Scientist: The target is a bacterial rRNA small subunit methyltransferase F RNA-binding PUA-like domain-containing protein, possibly a single domain of it: MSKKIELAVEFLKNRFGIENLNENFVLIDRGDIWITSKEALKVKENLKFNRIGIRLIRVFKNNFKLTTSGSQVIGYLAKKNVLVLEDEKLALSYIKGNDIYSNFENLQKGQVIVKFKNDILGIGLYDGNKIKNQIPIPKRISD

The starting antibody Fv, with its heavy and light chains each numbered sequentially, is: VH: QVQLVQSGAEVKKPGASVKVSCKASGYTSTNYAIHWVRQAPGQGLEWIGKIDFEDGDTHFNQKFEDRATLTVDRSTSTVYMELSSLRSEDTAVYYCAKMKNAGFRYWGQGTTVTVSS VL: DIQMTQSPSSLSASVGDRVTITCRTSGNVQFNLAWYQQKPGKAPKLLIYNAHRLADAVPSRFSGSGSGTDYTLTISSLQPEDFATYYCQHYYGPPLTFGGGTKVEIK

The two are predicted to dock like this:
């Protein structure tokens, strides 16, 4: 396991309380950290594909950032910095790309995982005043 | 449970300053903000600004930005609002308030500040 | 800055009446709107948040509705304890602003 992968796992634990990833998941260092399954790795040699898995964590010089796609794979394990929306209208507004405003006392500034019921909507960025929408434009629903 | 307790009434002359305290209790987290809202006699509610308890970051209504100061003492869980260069129109009840997710769920009891010559 | 226009400024109603108070915003507040009740000498009390969510321990006769720039507080059957002033307030970014208030008086 590379040192970068070890740091990424520690980031997931420290930021989101994500521990004990499913043993069938495999993390791959491609500059950014990617996640795939053991089964997908076995099939790779039998198929003419250049890529497998999902970009889990973007790696920057001094930090890591969980991706929206990554949060949808492992976010069910998160125990901290998770906002659970109870309001369908706010959840729909968020999926459309709008921000959520408020002072959330159980969220630390930085990346947060935004959920509605059991559905992970994506990543937001909490600055103490609002959760800025971080859903990539292609993944947002239109009006 | 969650409580916001404010300092007592103040009487000031024009040009003076007033410092109102708001002590928070019943929290297990330091990741919250305290807002300040005032209400002149017979008038509506006016937002002054907010301070983030954890790092002291502030945001103000532009009307008050040059006269209002918000500070936090983390050791006592107390936030202070200071308003300088007082005028008679600053006579009001001053509230501290805190959101729970959205909206001001928790309010202090209010501090009456009277500015008279 | 988002301005809040609340109407009516006052109304008189009888116990049991349905009361409707409106709040218009100068820009879309994306359901970031609250309603408060205030009785003389008391701090405001949160009734509704996120435009339509009932706050804890608030009677179900209170409801909120609306979207965009038009929001409504409804009291389905006015009770004697509902005699108060009501305020809307947005929290869609600073500055936070309140409506001018609606005084509800019993006939």
């Amino acid at each position: 396991m590379s040192k970068k992968i070890e740091l990424a796992v520690e980031f997931l634990k420290n930021r989101f309380g994500i521990e004990n990833l499913n043993e069938n998941f495999v993390l791959i260092d491609r500059g950014d950290i990617w996640i795939t399954s053991k089964e997908a790795l076995k099939v790779k040699e039998n198929l003419k594909f250049n890529r497998i898995g999902i970009r889990l964590i973007r790696v920057f010089k001094n930090n890591f950032k969980l991706t929206t796609s990554g949060s949808q794979v492992i976010g069910y394990l998160a125990k901290k910095n998770v906002l659970v929306l109870e309001d369908e209208k706010l959840a729909l507004s968020y999926i459309k790309g709008n921000d959520i405003y408020s002072n959330f006392e159980n969220l630390q500034k930085g990346q947060v995982i935004v959920k509605f019921k059991n559905d992970i909507l994506g990543i937001g960025l909490y600055d103490g005043n609002k959760i800025k929408n971080q859903i990539p434009i292609p993944k947002r629903i239109s009006d | 449970q969650v409580q916001l307790v404010q300092s007592g009434a103040e009487v000031k002359k024009p040009g003076a300053s007033v410092k109102v305290s708001c002590k928070a209790s019943g929290y297990t987290s330091t990741n919250y903000a305290i807002h300040w809202v005032r209400q002149a006699p017979g008038q509506g509610l006016e937002w002054i600004g907010k301070i983030d308890f954890e790092d002291g970051d502030t945001h103000f209504n532009q009307k008050f930005e040059d006269r209002a100061t918000l500070t936090v003492d983390r050791s006592t869980s107390t936030v202070y609002m200071e308003l300088s260069s007082l005028r008679s129109e600053d006579t009001a009840v001053y509230y501290c308030a805190k959101m729970k997710n959205a909206g001001f769920r928790y309010w202090g009891q209010g501090t009456t500040v009277t500015v008279s010559s | 800055d988002i301005q809040m226009t609340q109407s009516p400024s006052s109304l008189s109603a009888s116990v049991g009446d349905r009361v409707t108070i409106t709040c218009r915003t100068s820009g879309n507040v994306q359901f970031n709107l609250a309603w408060y009740q205030q009785k003389p000498g008391k701090a405001p009390k949160l009734l509704i948040y996120n435009a339509h969510r009932l706050a804890d321990a608030v009677p179900s006769r209170f409801s909120g509705s609306g979207s965009g720039t038009d929001y409504t507080l409804t009291i389905s059957s006015l009770q004697p304890e509902d005699f108060a002033t009501y305020y809307c307030q947005h929290y869609y970014g600073p500055p936070l602003t309140f409506g001018g208030g609606t005084k509800v008086e019993i006939k």

Colleague: All the structures and effects we discuss come from computation, and none from experiment.

Scientist: What happens in the first trial, with heavy K50R+A102L?

Colleague: It comes out level with the starting design in the prediction, so the start remains the template, our best design so far. Heavy R50 adds a hydrogen bond to target N129, which the lysine only rests against. Heavy L102 still touches target S102 but loses the alanine's backbone hydrogen bond to it. The gains and losses may cancel.

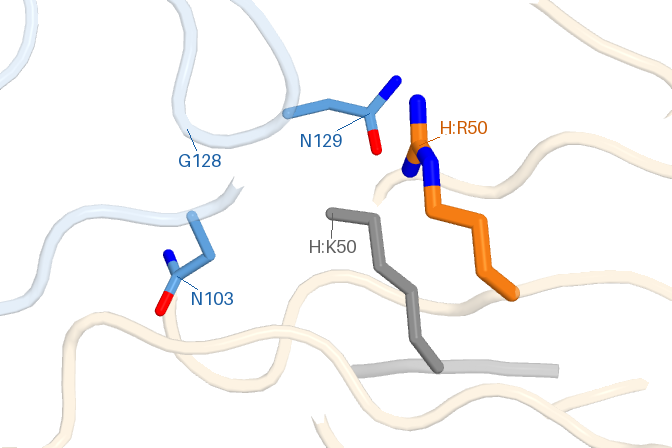
Heavy K50R near target N103, G128 and N129, with the old side chain gray, the new one orange and target residues blue. Each close-up shows one of several predicted models, with close polar atoms joined by dashes; the text follows the consensus of the predictions, so the two can differ.

Scientist: What about heavy D52H + light Y92K?

Colleague: That pair comes out ahead in the prediction and becomes the template. Heavy H52 lies against target K109, giving up the aspartate's salt bridge. Light K92 sits against target Y101 as the tyrosine does, and light N32 and Y91 now join it, while light Q30 moves its hydrogen bond from target S93 to N98. A flexible lysine may let its neighbors gather around the aromatic ring, though this trial cannot divide the credit between the changes.

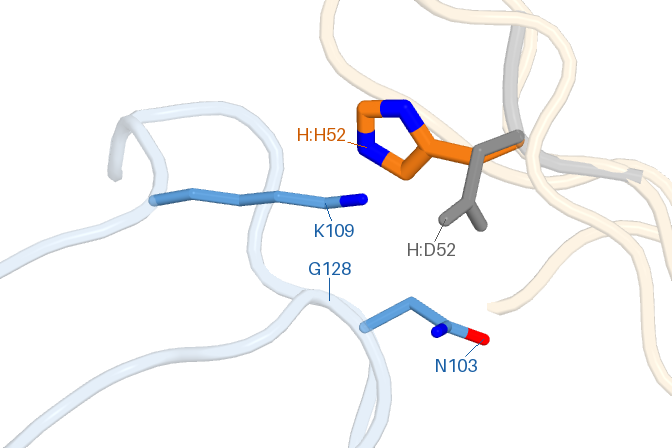
Heavy D52H with target N103, K109 and G128.

Scientist: How does heavy H52Y+H59A do?

Colleague: About even in the prediction, so the template stays. The larger ring of heavy Y52 reaches target G128 as well as K109, and neither residue at heavy 59 makes a lasting contact. Heavy N31 meanwhile trades hydrogen bonds to the target backbone for packing against target L107 and Q108, so the interface shifts without a clear gain.

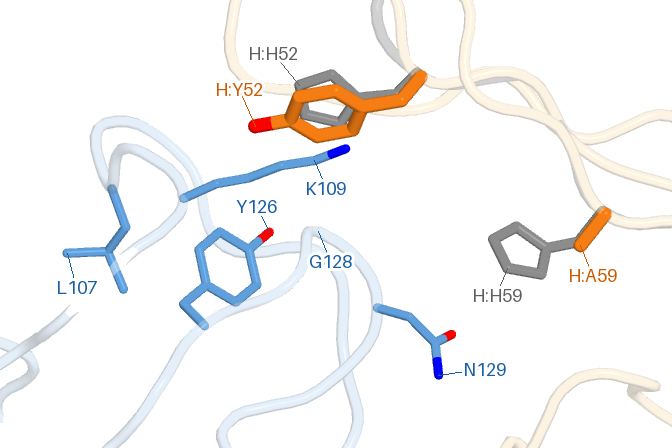
Heavy H52Y+H59A with target L107, K109, Y126, G128 and N129.

Scientist: And heavy K98R?

Colleague: It comes out level and is not kept. Arginine preserves the salt bridge to target E105, suggesting that either positive side chain serves. Heavy N101 picks up contacts with target N103 and F104, to no clear predicted benefit.

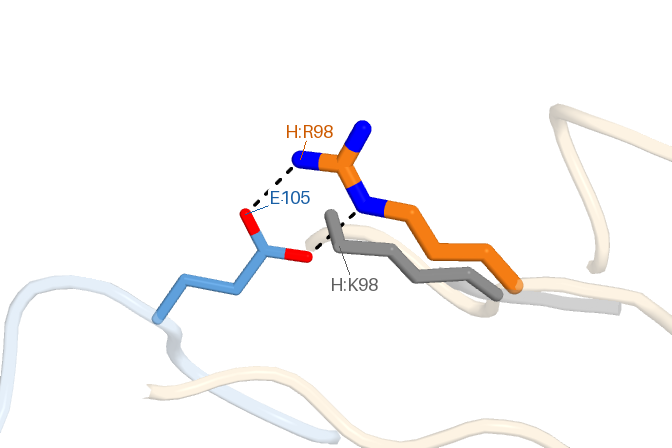
Heavy K98R beside target E105.

Scientist: What does heavy A102S do?

Colleague: The prediction puts it neither ahead nor behind, and the alanine stays. Heavy A102 only grazes target S102 in this template, and serine likewise just brushes target Y101 and S102. Its hydroxyl finds no steady hydrogen bond, while heavy N31 loses its hold on target E105.

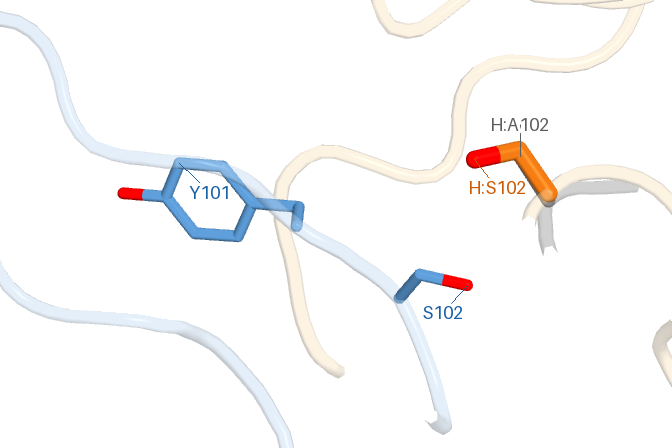
Heavy A102S beside target Y101 and S102.

Scientist: How about light Q30I?

Colleague: It ties with the template in the prediction and is left out. Isoleucine still lies against target N98 but cannot make the glutamine's hydrogen bond. Some heavy chain contacts also rearrange, yet the even result suggests that this bond is dispensable here.

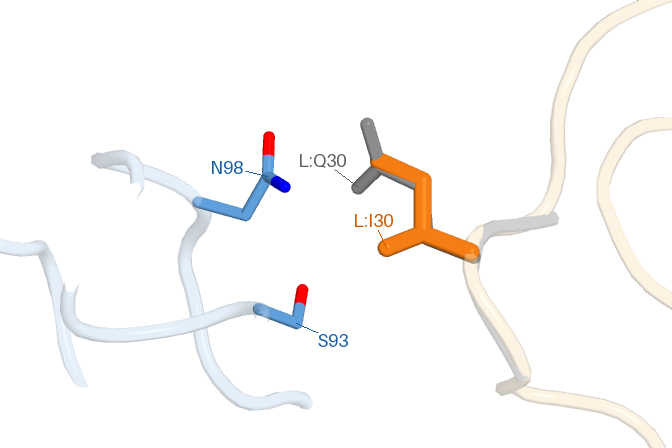
Light Q30I with target S93 and N98.

Scientist: What comes of light K92S?

Colleague: It comes out far behind in the prediction, so the lysine stays. Serine is probably too short to replace the lysine's packing against target Y101. The complex cannot be modelled reliably, however, so there are no new contacts to check that against.

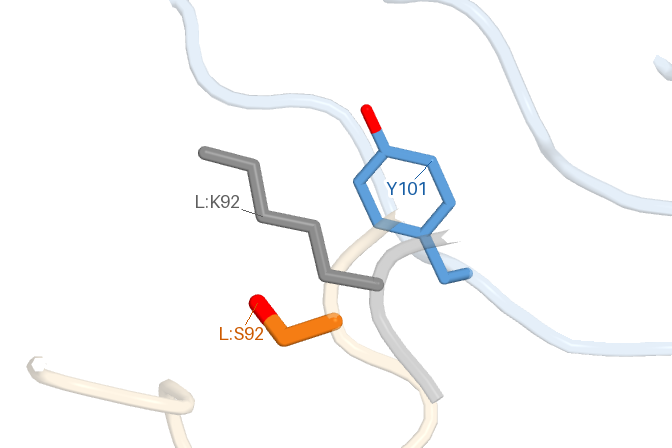
Light K92S beside target Y101.

Scientist: And heavy D55N + light P94E?

Colleague: That falls far behind in the prediction and is dropped. In the template, heavy D55 forms a salt bridge with target K109, and light P94 rests against target N129. Asparagine removes the charge, while glutamate replaces a rigid ring with a flexible, charged chain. Either could be harmful, but the variant has no dependable placement on the target and neither change is tested alone.

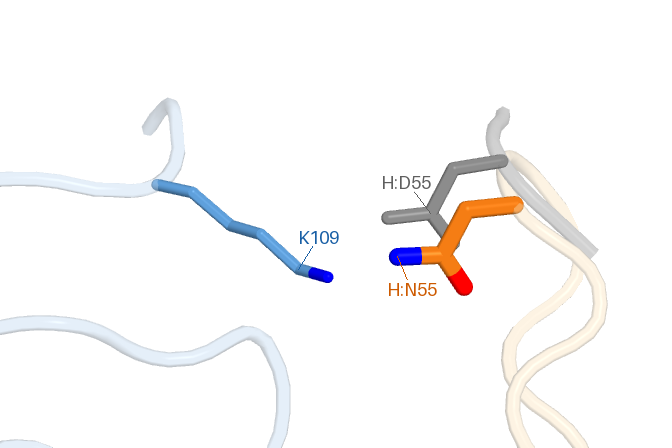
Heavy D55N beside target K109.

Scientist: What about light N50D+P94L?

Colleague: The prediction has it far behind, and the template holds. Light N50 sits at the edge of target D87 and L90, so an aspartate there might be repelled by that acidic neighbor. Leucine keeps light 94 nonpolar but releases the proline's restraint on the loop beside target N129. Both explanations are tentative, since no convincing bound arrangement emerges.

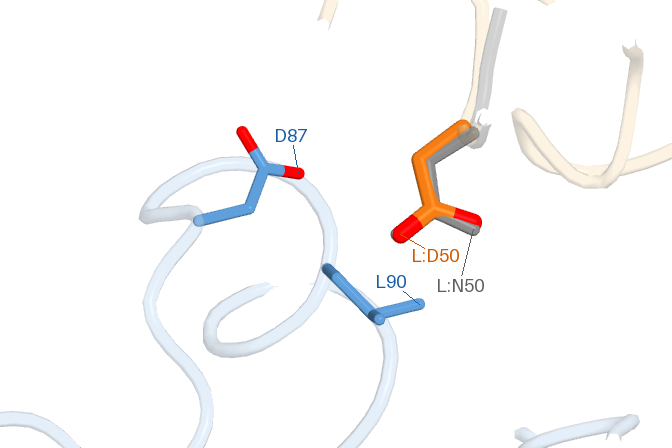
Light N50D with target D87 and L90.

Scientist: How does light K92A fare?

Colleague: It comes out behind in the prediction and is discarded. Alanine scarcely reaches target Y101, which fits the idea that the lysine's length is useful against that ring. The contacts do not explain why alanine costs less than serine.

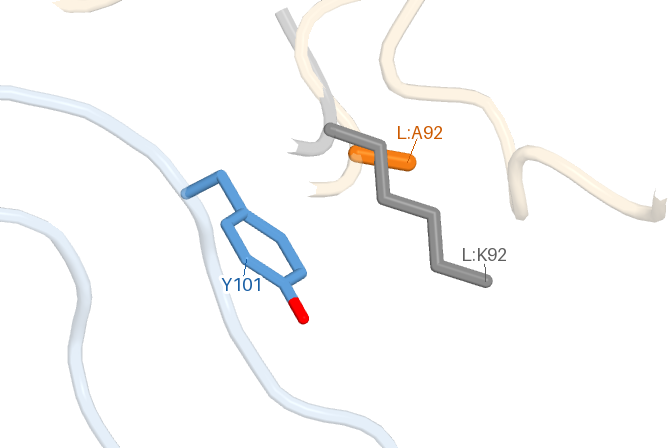
Light K92A beside target Y101.

Scientist: What happens with light G93W?

Colleague: It lands far behind in the prediction, so glycine is retained. Light G93 makes only glancing contact with target Y101 and N129, and the tryptophan variant yields no trustworthy complex. There may be no room for so large a ring, or the loop may need a backbone shape that glycine adopts easily.

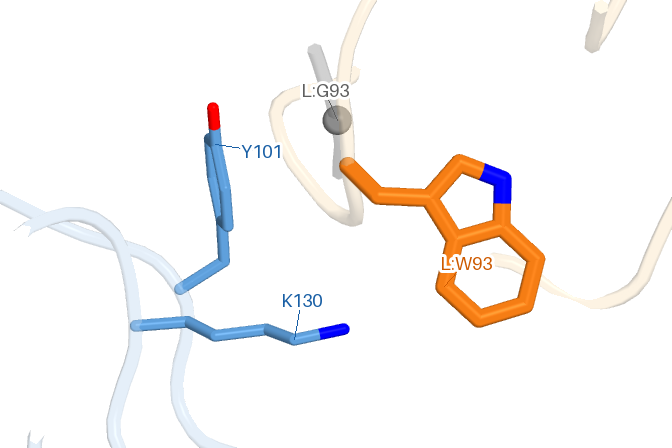
Light G93W with target Y101 and K130.

Scientist: And heavy S29E + light P94R?

Colleague: Far behind in the prediction, and neither change is kept. Heavy S29 skims target E105, so glutamate could bring like charges together, while arginine removes the proline that rests on target N129. The new geometry is too uncertain to read. Every trial replacing light P94 fares very poorly, which casts suspicion on losing the proline, but each also carries another change.

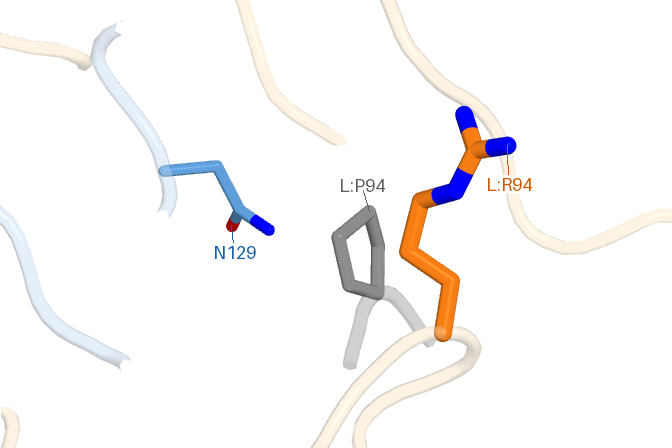
Light P94R beside target N129.

Scientist: What does light F31Y+R53K give?

Colleague: A level prediction, leaving the template as it is. Light Y31 lies against target K89 just as phenylalanine does, and light K53 keeps a positive side chain against target D87. Both changes conserve the local chemistry, and new contacts between heavy Y27 and target E105 bring no evident advantage.

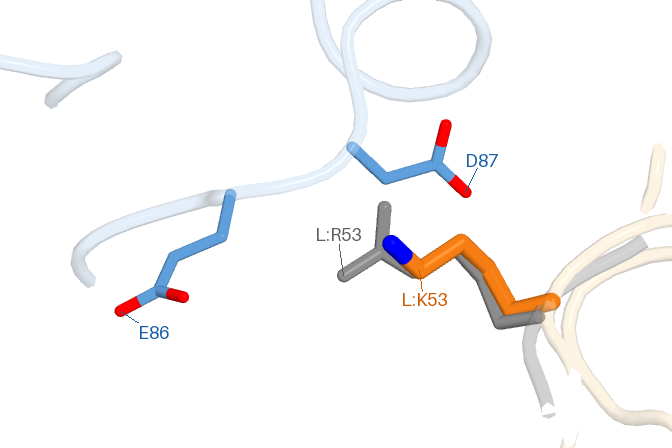
Light R53K with target E86 and D87.

Scientist: How about light N50V+K92L?

Colleague: This pair comes out far behind in the prediction and is set aside. Light V50 puts a nonpolar group against charged target D87. Light L92 still meets target Y101, but light N32 no longer does, and hydrogen bonds from heavy N31 to target E105 and from heavy H35 to target N103 disappear. Covering an acid with valine may be costly, as may losing the lysine's charge; the trial cannot separate them.

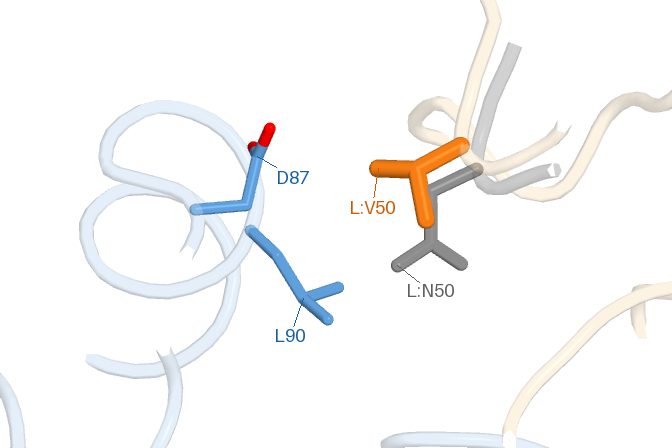
Light N50V with target D87 and L90.

Scientist: What about light K92Y, which restores the starting residue?

Colleague: It comes out behind in the prediction, so light K92 carries on. Tyrosine still touches target Y101, but light Y91 loses its contact with that ring, and light Q30 regains its bond to target S93. Because heavy H52 stays in place, this isolates a benefit from the lysine. With serine and alanine also behind, I infer that a long, slender, positive side chain suits target Y101, perhaps through attraction between the charge and the ring face.

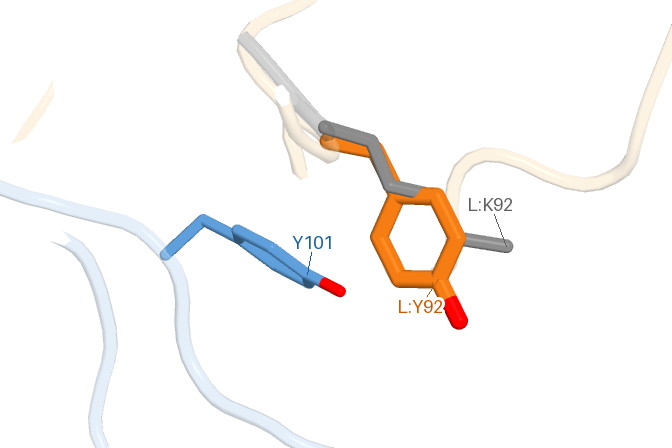
Light K92Y beside target Y101.

Scientist: How does heavy N31R + light Y91V turn out?

Colleague: It comes out ahead in the prediction, and both changes enter the template. Heavy N31 hydrogen bonds to the backbone of target E105 and L107, whereas heavy R31 lies along target E105 and Q108 and bonds to target N103 through its own backbone. The smaller light V91 largely withdraws from target Y101, and heavy A33 and H35 lose contact with target N103. Arginine's reach and its charge near a glutamate may outweigh those losses, but the valine could contribute too.

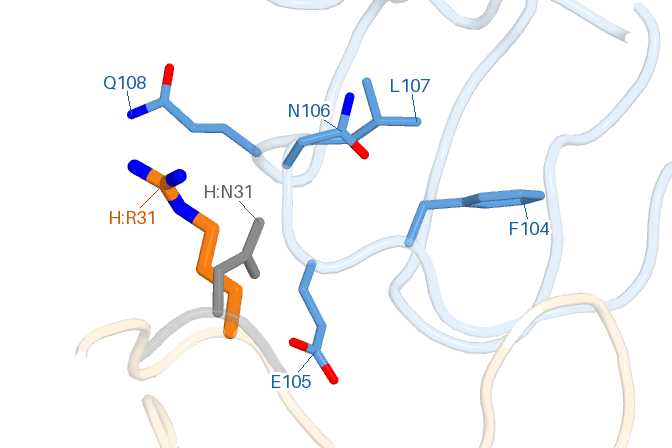
Heavy N31R with target F104, E105, N106, L107 and Q108.

Scientist: And heavy K50E?

Colleague: The prediction puts it ahead, making it the template. Both lysine and glutamate hydrogen bond to target N129, but lysine donates and glutamate accepts. Heavy H35 regains its bond to target N103 and heavy M99 settles against that residue, while heavy R31 loses its backbone bond there. A negative charge may better suit a patch bordered by target K109 and K130. That would fit the lack of gain in the earlier trial containing heavy K50R, which keeps the positive charge.

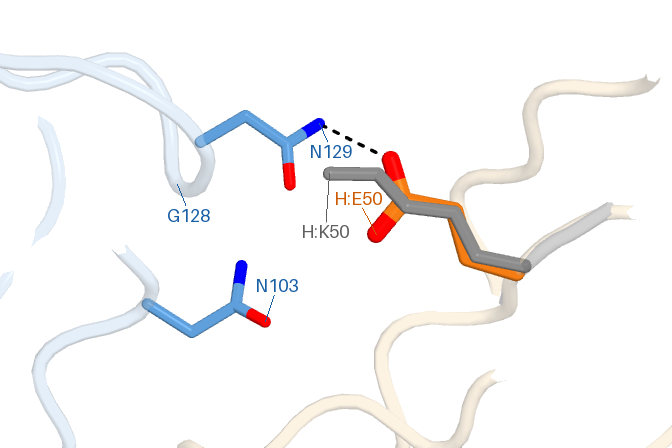
Heavy K50E with target N103, G128 and N129.

Scientist: Which design is best overall?

Colleague: The one carrying heavy N31R+K50E+D52H and light Y91V+Y92K. It comes out far ahead of the start in the prediction, with a confidently modelled interface, though whether it really binds is unknown. Its sequence is: VH: QVQLVQSGAEVKKPGASVKVSCKASGYTSTRYAIHWVRQAPGQGLEWIGEIHFEDGDTHFNQKFEDRATLTVDRSTSTVYMELSSLRSEDTAVYYCAKMKNAGFRYWGQGTTVTVSS VL: DIQMTQSPSSLSASVGDRVTITCRTSGNVQFNLAWYQQKPGKAPKLLIYNAHRLADAVPSRFSGSGSGTDYTLTISSLQPEDFATYYCQHVKGPPLTFGGGTKVEIK

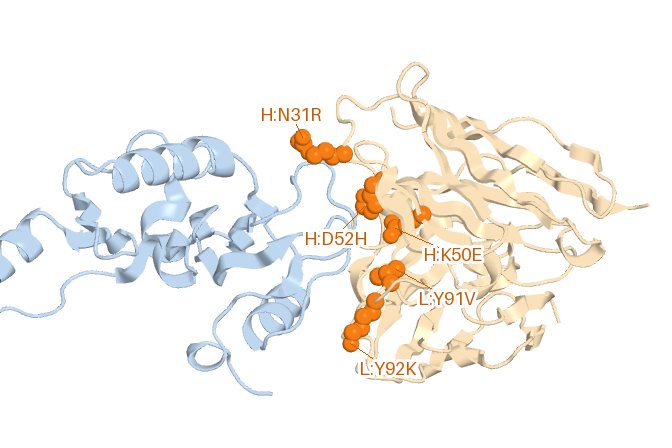
The whole final complex, with the target pale blue, the binder pale orange and side chains that differ from the start as orange spheres.

Scientist: So what does this target want from a binder?

Colleague: The predictions favor polar, charge-matched partners for its loops. Around target E105, that means a positive side chain at heavy 98, either lysine or arginine, supported by packing from heavy R31 and Y32. Target K109 takes salt bridges from heavy D55 and D57. Target N129 takes hydrogen bonds from heavy E50, H52 and H59, with glutamate preferred over lysine at heavy 50. Heavy H35, M99 and A102 hold the stretch at target S102 and N103.

On the light chain, the predictions favor lysine at 92, lying against target Y101 together with light N32, and hydrogen bond donors at light 50 and 52 for target D87. Light 30 tolerates isoleucine, and light 31 and 53 accept conservative changes.

They argue against shortening light K92, returning it to tyrosine, or putting tryptophan at light 93. Less certainly, because the evidence comes from paired changes, they favor keeping light P94 and the charge on heavy D55, and avoiding an acid at heavy 29 or an acidic or nonpolar residue at light 50, both of which face acids on the target.